Researcher: The target is a cellulose binding domain-containing protein from Actinomycetes, possibly just one domain of it: MTYAETQRWGDRFNGQVTVTAGSTPISGWTVTVTLRSPQQVSTTWNGSPSWDGTGTVMTMRPNGNGALSAGGSTSFGFTVMANGNWTAPTLGSCVATA

The starting design is an 83-residue minibinder: RLHASYAELVAKRRVEFDLEKGRLVVTAERLGKGEYRFRFTFTAKDPSKGEPAIIEFNAGKNPAAAQDSIDKALEAMELYAAQ

In silico complex, binder last:
């Protein structure tokens, strides 16, 4: 599981997380992304987001793309409004379901 | 404003948009039955902008979820392209 900032402009940036299955297929994944206050996610794609009570931890789950064959991969992405903070978000946990 | 349907992308495999500040190319690569990789590549007219901007993801088998992701990726790329 890897994070990369893919684009940055004006007041926001895009980030992408890549999920790769190992030698064993998976049926689903759950990834947490910790934002840097006062960052806010404005849009997400290829995943189903939910947030904690503070709005700084985003939990991403599959939106129909959770099954990966061995060695397979997928990714999800999001746009972050920096709101003055350009520090990269961090990945928390990555949990796969076999 | 920008729109590309899942059906159009999987049928044509490539849709291009001429934008004010560059060109956006959207491609669909078939990975398996009902599974596609969508790539959104924006190349700026201004060569000082460096390498093209890319959003890419492997969609699952649900066309409606894939369409939602296509809509969201186009929105993100359109905002990027407008600067």
């Amino acid at each position: 599981m890897t994070y990369a900032e893919t684009q940055r402009w004006g007041d926001r940036f895009n980030g992408q997380v890549t999920v790769t299955a190992g030698s064993t297929p998976i049926s689903g994944w759950t990834v947490t992304v910790t934002l840097r206050s006062p960052q806010q996610v404005s849009t997400t794609w290829n995943g189903s987001p939910s947030w904690d009570g503070t709005g700084t931890v985003m939990t991403m789950r599959p939106n129909g793309n959770g099954a990966l064959s061995a060695g397979g991969s997928t990714s999800f992405g999001f746009t972050v409004m920096a709101n003055g903070n350009w520090t990269a978000p961090t990945l928390g946990s990555c949990v796969a379901t076999a | 404003r920008l729109h590309a349907s899942y059906a159009e992308l999987v049928a044509k495999r490539r849709v291009e948009f001429d934008l004010e500040k560059g060109r956006l190319v959207v491609t669909a690569e078939r990975l398996g039955k009902g599974e596609y990789r969508f790539r959104f590549t924006f190349t700026a007219k201004d060569p000082s902008k460096g390498e093209p901007a890319i959003i890419e993801f492997n969609a699952g088998k649900n066309p409606a979820a894939a369409q939602d992701s296509i809509d969201k990726a186009l929105e993100a790329m359109e905002l990027y392209a407008a600067q």

Where do they meet?

Modeller: The site spans target strands carrying Q7, W9, R12, T43 to W45 and S73 to S75, plus loop residues including N46 and N63. The binder's strand 4 makes backbone hydrogen bonds there, and its helix 2 lies alongside. All structures and effects here are computed, with no experiment to confirm them. Each mutant is compared with the parent, the best design so far.

Researcher: What does G60Q+Y80V do, in a binder loop and helix 2?

Modeller: It is predicted to impair binding. Binder G60 only grazes target G64 and N65, while Y80 rests on target Q7 and W9. The mutant has no reliable pose, so neither change can be singled out.

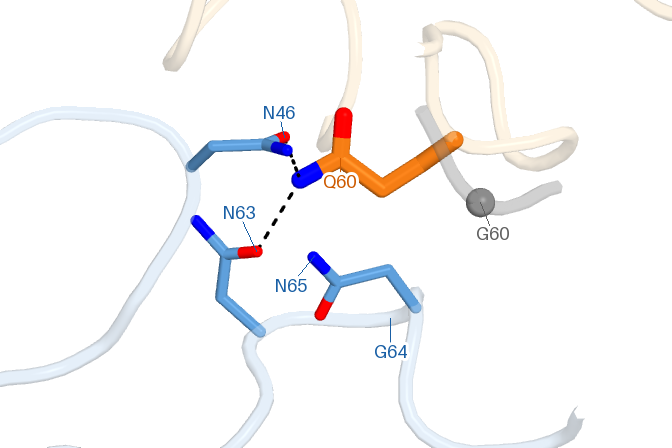
G60Q near target N46, N63, G64 and N65, with the old side chain gray, the new one orange and target residues blue. The close-ups each come from a single predicted structure, whose polar contacts are dashed; the text follows the consensus of the predictions, so the two can differ.

Researcher: And S69Q, in helix 2?

Modeller: That is predicted to be severely damaging. The serine fits against target W45 and N46, hydrogen bonding to the N46 backbone and to N63. With glutamine the model finds no convincing placement, which suggests too little room for a longer side chain.

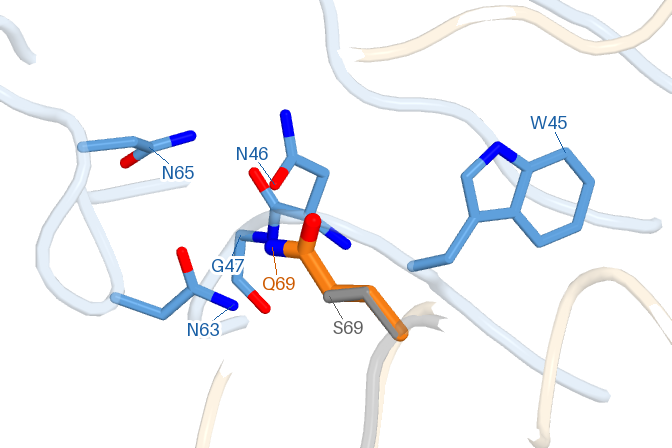
S69Q laid onto the parent's pose, near target W45, N46 and N63.

Researcher: How about K72N, a turn further along?

Modeller: It is predicted to be tolerated. Lysine lies across target T43, T44 and W45. The shorter asparagine reaches only T44 but hydrogen bonds to its backbone, perhaps offsetting the lost packing. The parent stays.

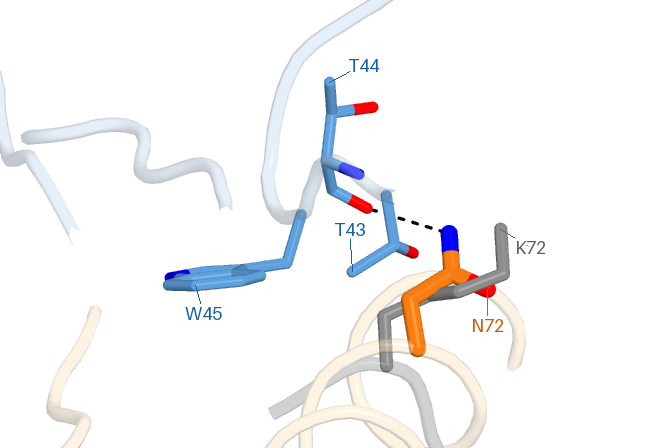
K72N beside target T43, T44 and W45.

Researcher: What about A53L, just before strand 4?

Modeller: Predicted binding is about unchanged. Both residues touch target Q7, so the extra bulk finds no new partner. Elsewhere, binder D68 takes over the hydrogen bond to target N63 from S69, which gains one to N46.

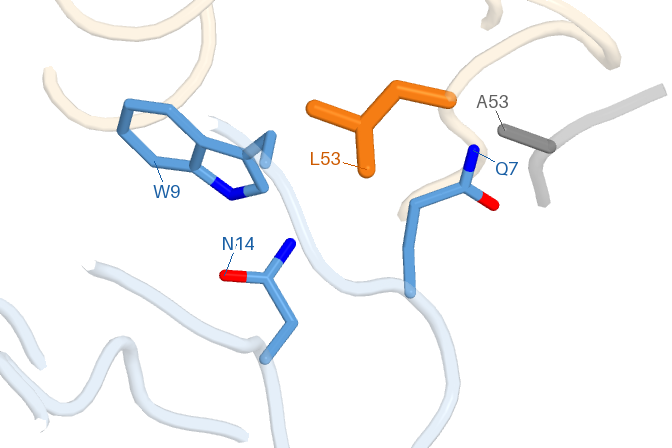
A53L with target Q7, W9 and N14.

Researcher: Does Y80L, late in helix 2, matter?

Modeller: This change is predicted to be tolerated. Leucine keeps target W9 but loses Q7, and binder N58 drops its hydrogen bond to the target S73 backbone. An aromatic ring seems dispensable at 80.

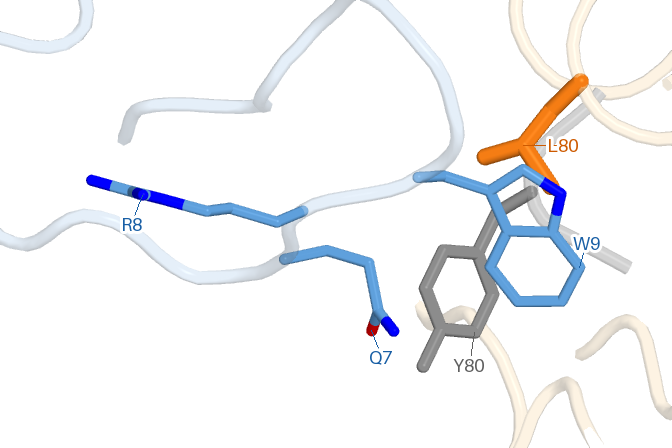
Y80L near target Q7, R8 and W9.

Researcher: And Q83F, at the binder's C-terminus?

Modeller: The predicted effect is neutral. Glutamine touches target W9 and hydrogen bonds to the G10 backbone, whereas phenylalanine simply packs against both. It looks like an even trade, and the starting design remains the parent.

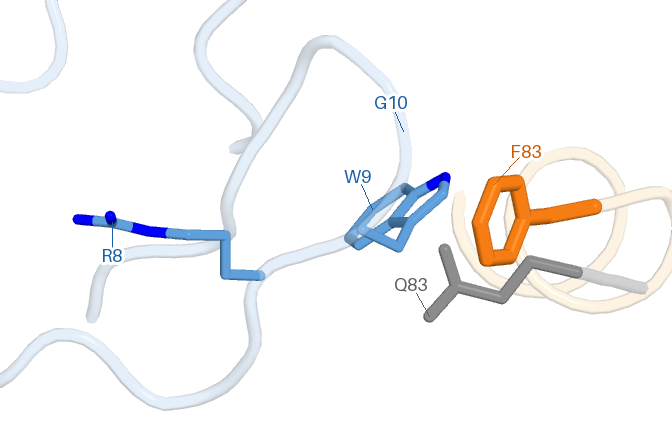
Q83F beside target R8, W9 and G10.

Researcher: What happens with L74F+Y80I, both in helix 2?

Modeller: The pair is predicted to be damaging. Binder position 74 has no lasting target contact with either residue, and I80 keeps target W9 while losing Q7. Leucine at 80 gives up the same contact harmlessly, so the contacts leave this result unexplained.

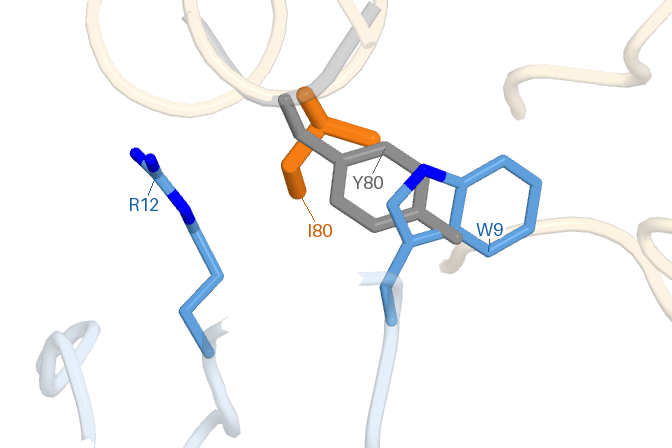
Y80I near target W9 and R12, with the old binder laid onto the new pose.

Researcher: What about N58H+S69W, across strand 4 and helix 2?

Modeller: This mutant is predicted to impair binding sharply. Binder N58 normally makes backbone hydrogen bonds to target N46 and T74 and another bond to the S73 backbone, while S69 nestles against W45 and N46. No dependable pose remains. Tryptophan may crowd that spot, as glutamine seems to, but the histidine's share is unknown.

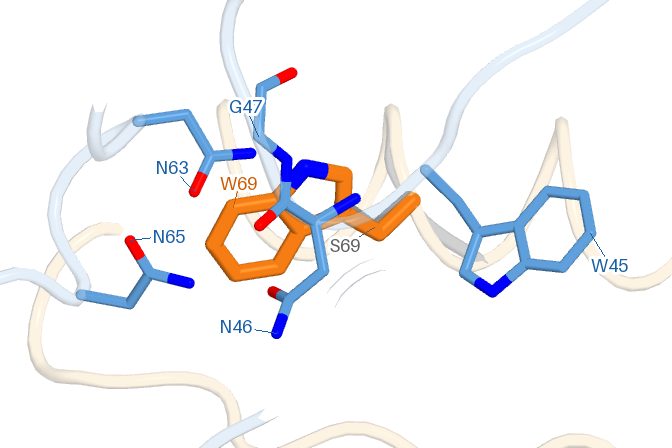
S69W laid onto the parent's pose, near target W45, N46 and N63.

Researcher: How does L79E, in helix 2, fare?

Modeller: It is predicted to be advantageous. Leucine hardly reaches target W9 and R12, but glutamate packs against both and forms a salt bridge with R12. Its methylene groups can lie on the tryptophan while its carboxylate meets the arginine, which probably explains the gain. This mutant becomes the parent.

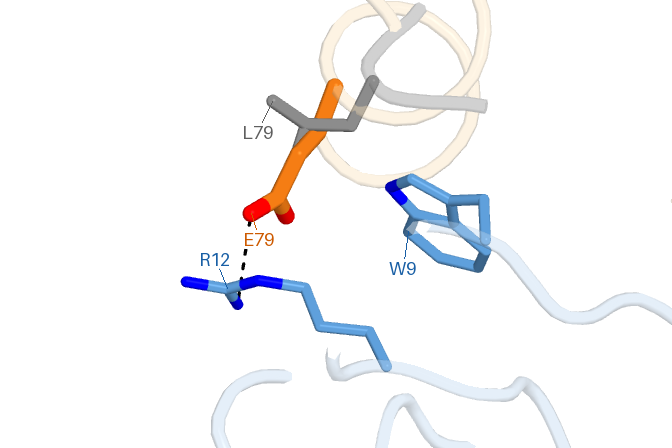
L79E with target W9 and R12.

Researcher: And F57L+N58K, neighbours in strand 4?

Modeller: Together they are predicted to impair binding. Binder F57 covers target W45 and N46, whereas leucine reaches only N46. Lysine at 58 keeps the backbone bond to N46 but loses target S73 and T74. Either loss could loosen the strand's hold.

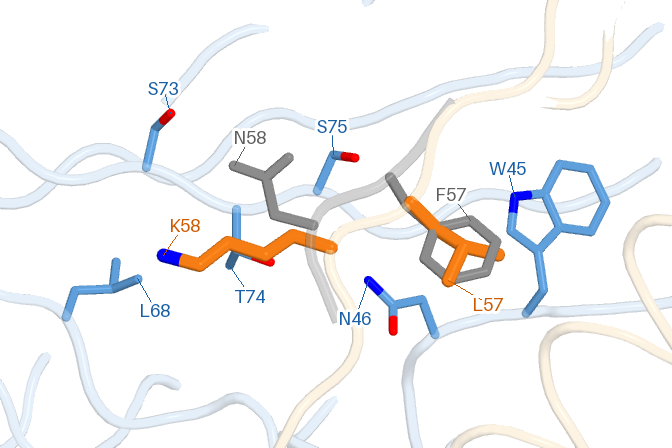
F57L+N58K near target W45, N46, S73, T74 and S75.

Researcher: What does Y80I do by itself?

Modeller: It is predicted to be tolerated, and the parent stays. Isoleucine retains target W9 without Q7. Binder E79 also slips off W9, and E56 loses its backbone bond to target S75. The result casts suspicion on L74F in the earlier pair, although the parent differs.

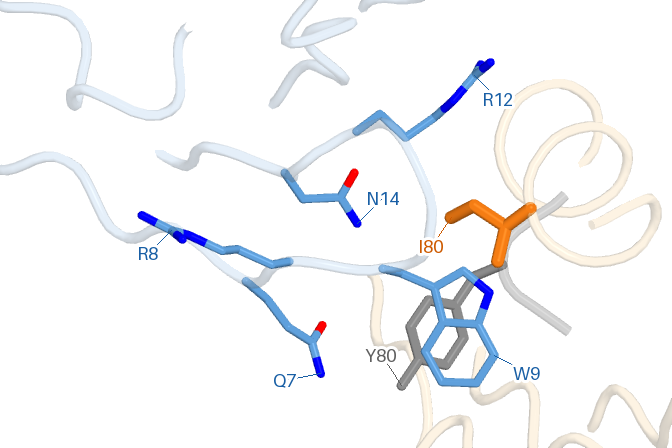
Y80I near target Q7, W9, R12 and N14.

Researcher: What about A76V, in helix 2?

Modeller: Valine is predicted to improve binding. Alanine touches only target W45, while valine contacts W9, T43 and W45. Two extra methyl groups apparently fill a hydrophobic gap between the tryptophans. V76 joins E79 in the new parent.

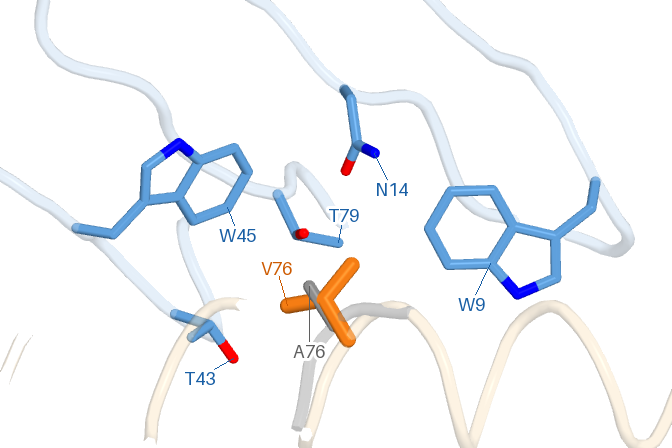
A76V among target W9, N14, T43, W45 and T79.

Researcher: And R13G, in an early binder loop?

Modeller: No real change in binding is predicted. Neither arginine nor glycine holds a contact with the target, consistent with a position outside the interface.

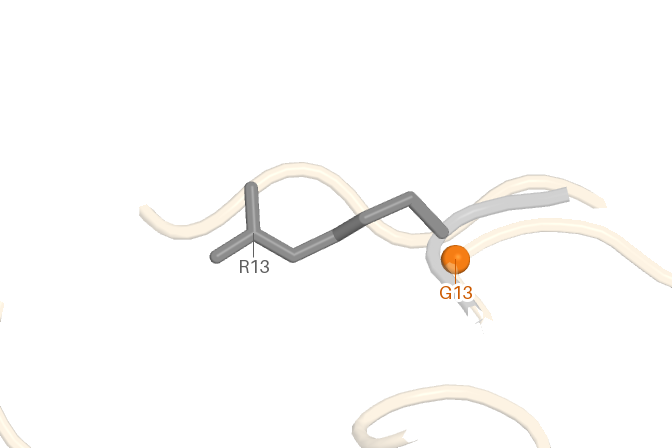
R13G, with no target residue close enough to draw.

Researcher: What happens with A53P+Y80I?

Modeller: The combination is predicted to be advantageous and becomes the parent. Binder P53 touches target Q7 as alanine does, and I80 now contacts both Q7 and W9, like tyrosine. The partners are unchanged, so they don't explain the gain. Proline might stiffen the approach to strand 4, but it never appears alone, and the earlier neutral result for Y80I comes from a parent lacking V76.

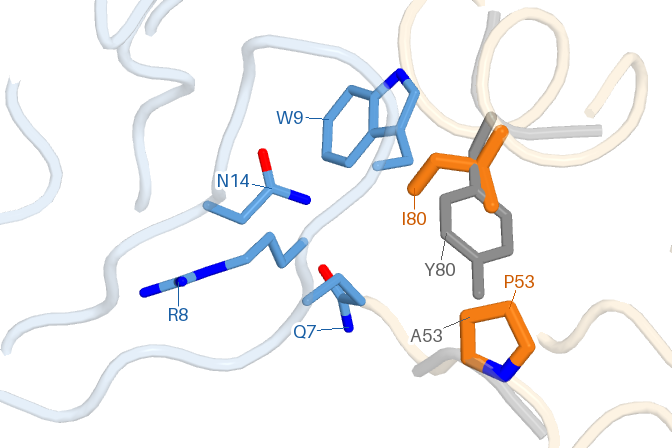
A53P+Y80I near target Q7, W9 and N14.

Researcher: How about K72E+E79M, both in helix 2?

Modeller: That mutant is predicted to be damaging. Binder position 72 touches target T43 with either charge. Methionine at 79 keeps target W9 but gives up the packing and salt bridge with R12. That loss is a plausible cause, though the charge reversal at 72 may contribute.

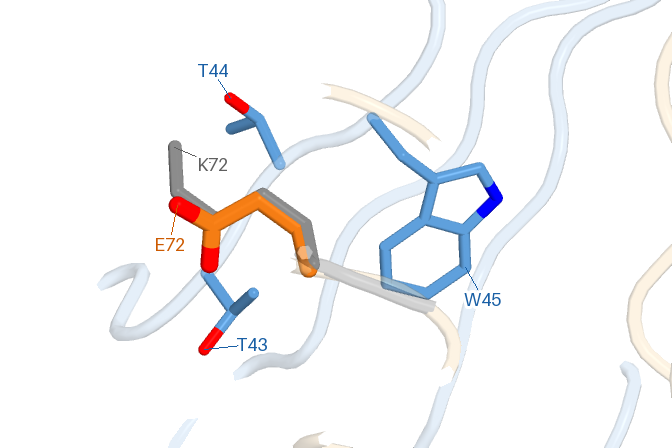
K72E beside target T43, T44 and W45.

Researcher: And I54K, in strand 4?

Modeller: Lysine is predicted to be tolerated. The position hydrogen bonds to target Q7 through its backbone, which either residue can do.

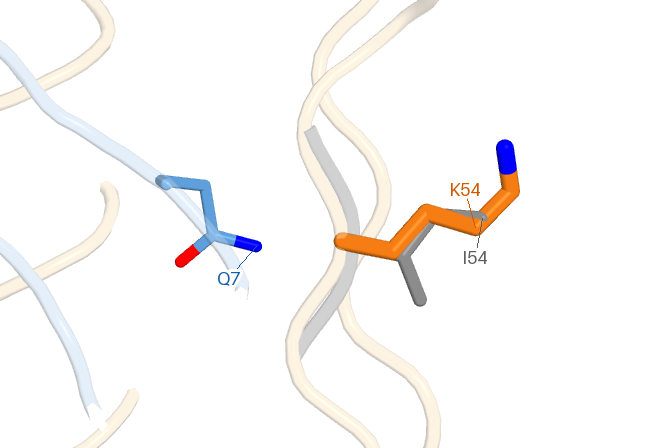
I54K next to target Q7.

Researcher: What does S69D do in helix 2?

Modeller: It is predicted to impair binding. Aspartate keeps serine's contacts with target N46 and adds packing on W45 and a hydrogen bond to N63. However, binder A65 loses target N63, and V76 loses W45. The larger, charged group may shift the helix or be costly to bury, so extra local contacts need not mean a better interface.

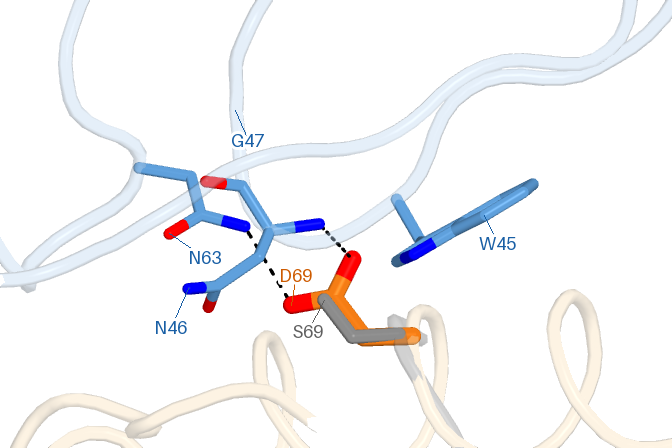
S69D near target W45, N46 and N63.

Researcher: What about E56Q, in strand 4?

Modeller: The predicted effect is neutral. Both residues merely brush target Q16 and S75, so the charge seems to matter little.

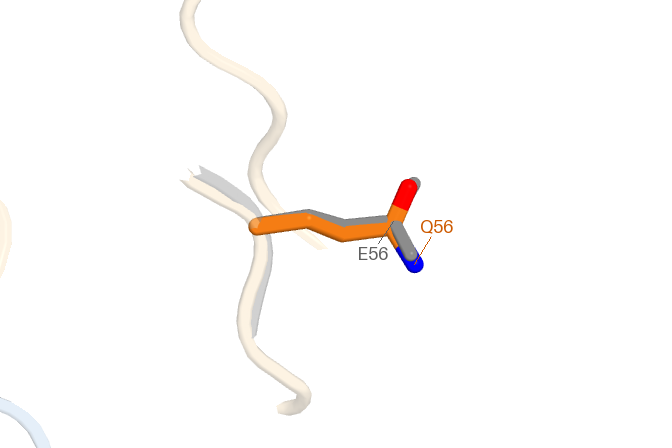
E56Q, with no target residue close enough to draw.

Researcher: And its neighbour, I55V?

Modeller: That change is predicted to be tolerated, leaving the parent in place. Valine is one carbon smaller but still rests on target W45, apparently supplying enough hydrophobic surface.

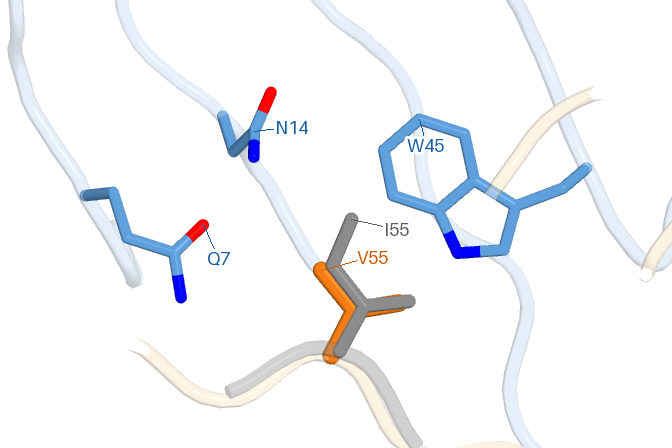
I55V with target Q7, N14 and W45.

Researcher: Which design comes out best overall?

Modeller: The one carrying A53P+A76V+L79E+Y80I, which has a confidently modelled interface and is predicted to bind far better than the start: RLHASYAELVAKRRVEFDLEKGRLVVTAERLGKGEYRFRFTFTAKDPSKGEPPIIEFNAGKNPAAAQDSIDKALEVMEEIAAQ

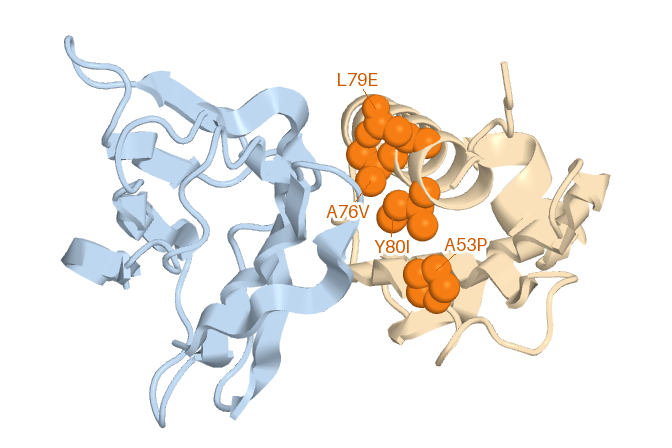
The final complex, with the target pale blue, the binder pale orange and the side chains that differ from the start as orange spheres.

Researcher: So what does this target want from a binder?

Modeller: The predictions favor hydrophobic cover for its two tryptophans, with polar contacts around them. Binder I55 and F57 lie on target W45, I80 lies on W9, and valine at 76 spans both. Glutamate at binder 79 pairs with target R12. Strand 4 is held by backbone hydrogen bonds from binder 54 to target Q7 and from N58 to target N46 and T74. Proline at binder 53 is favored in combination with I80.

Binder 69 does best as a small serine against target N46, so avoid larger or charged residues there. Be wary of replacing binder F57 and N58 together, or of giving up E79, though that evidence comes from paired changes. Binder positions 13, 54, 56 and 83 accept the substitutions tried, with no predicted gain.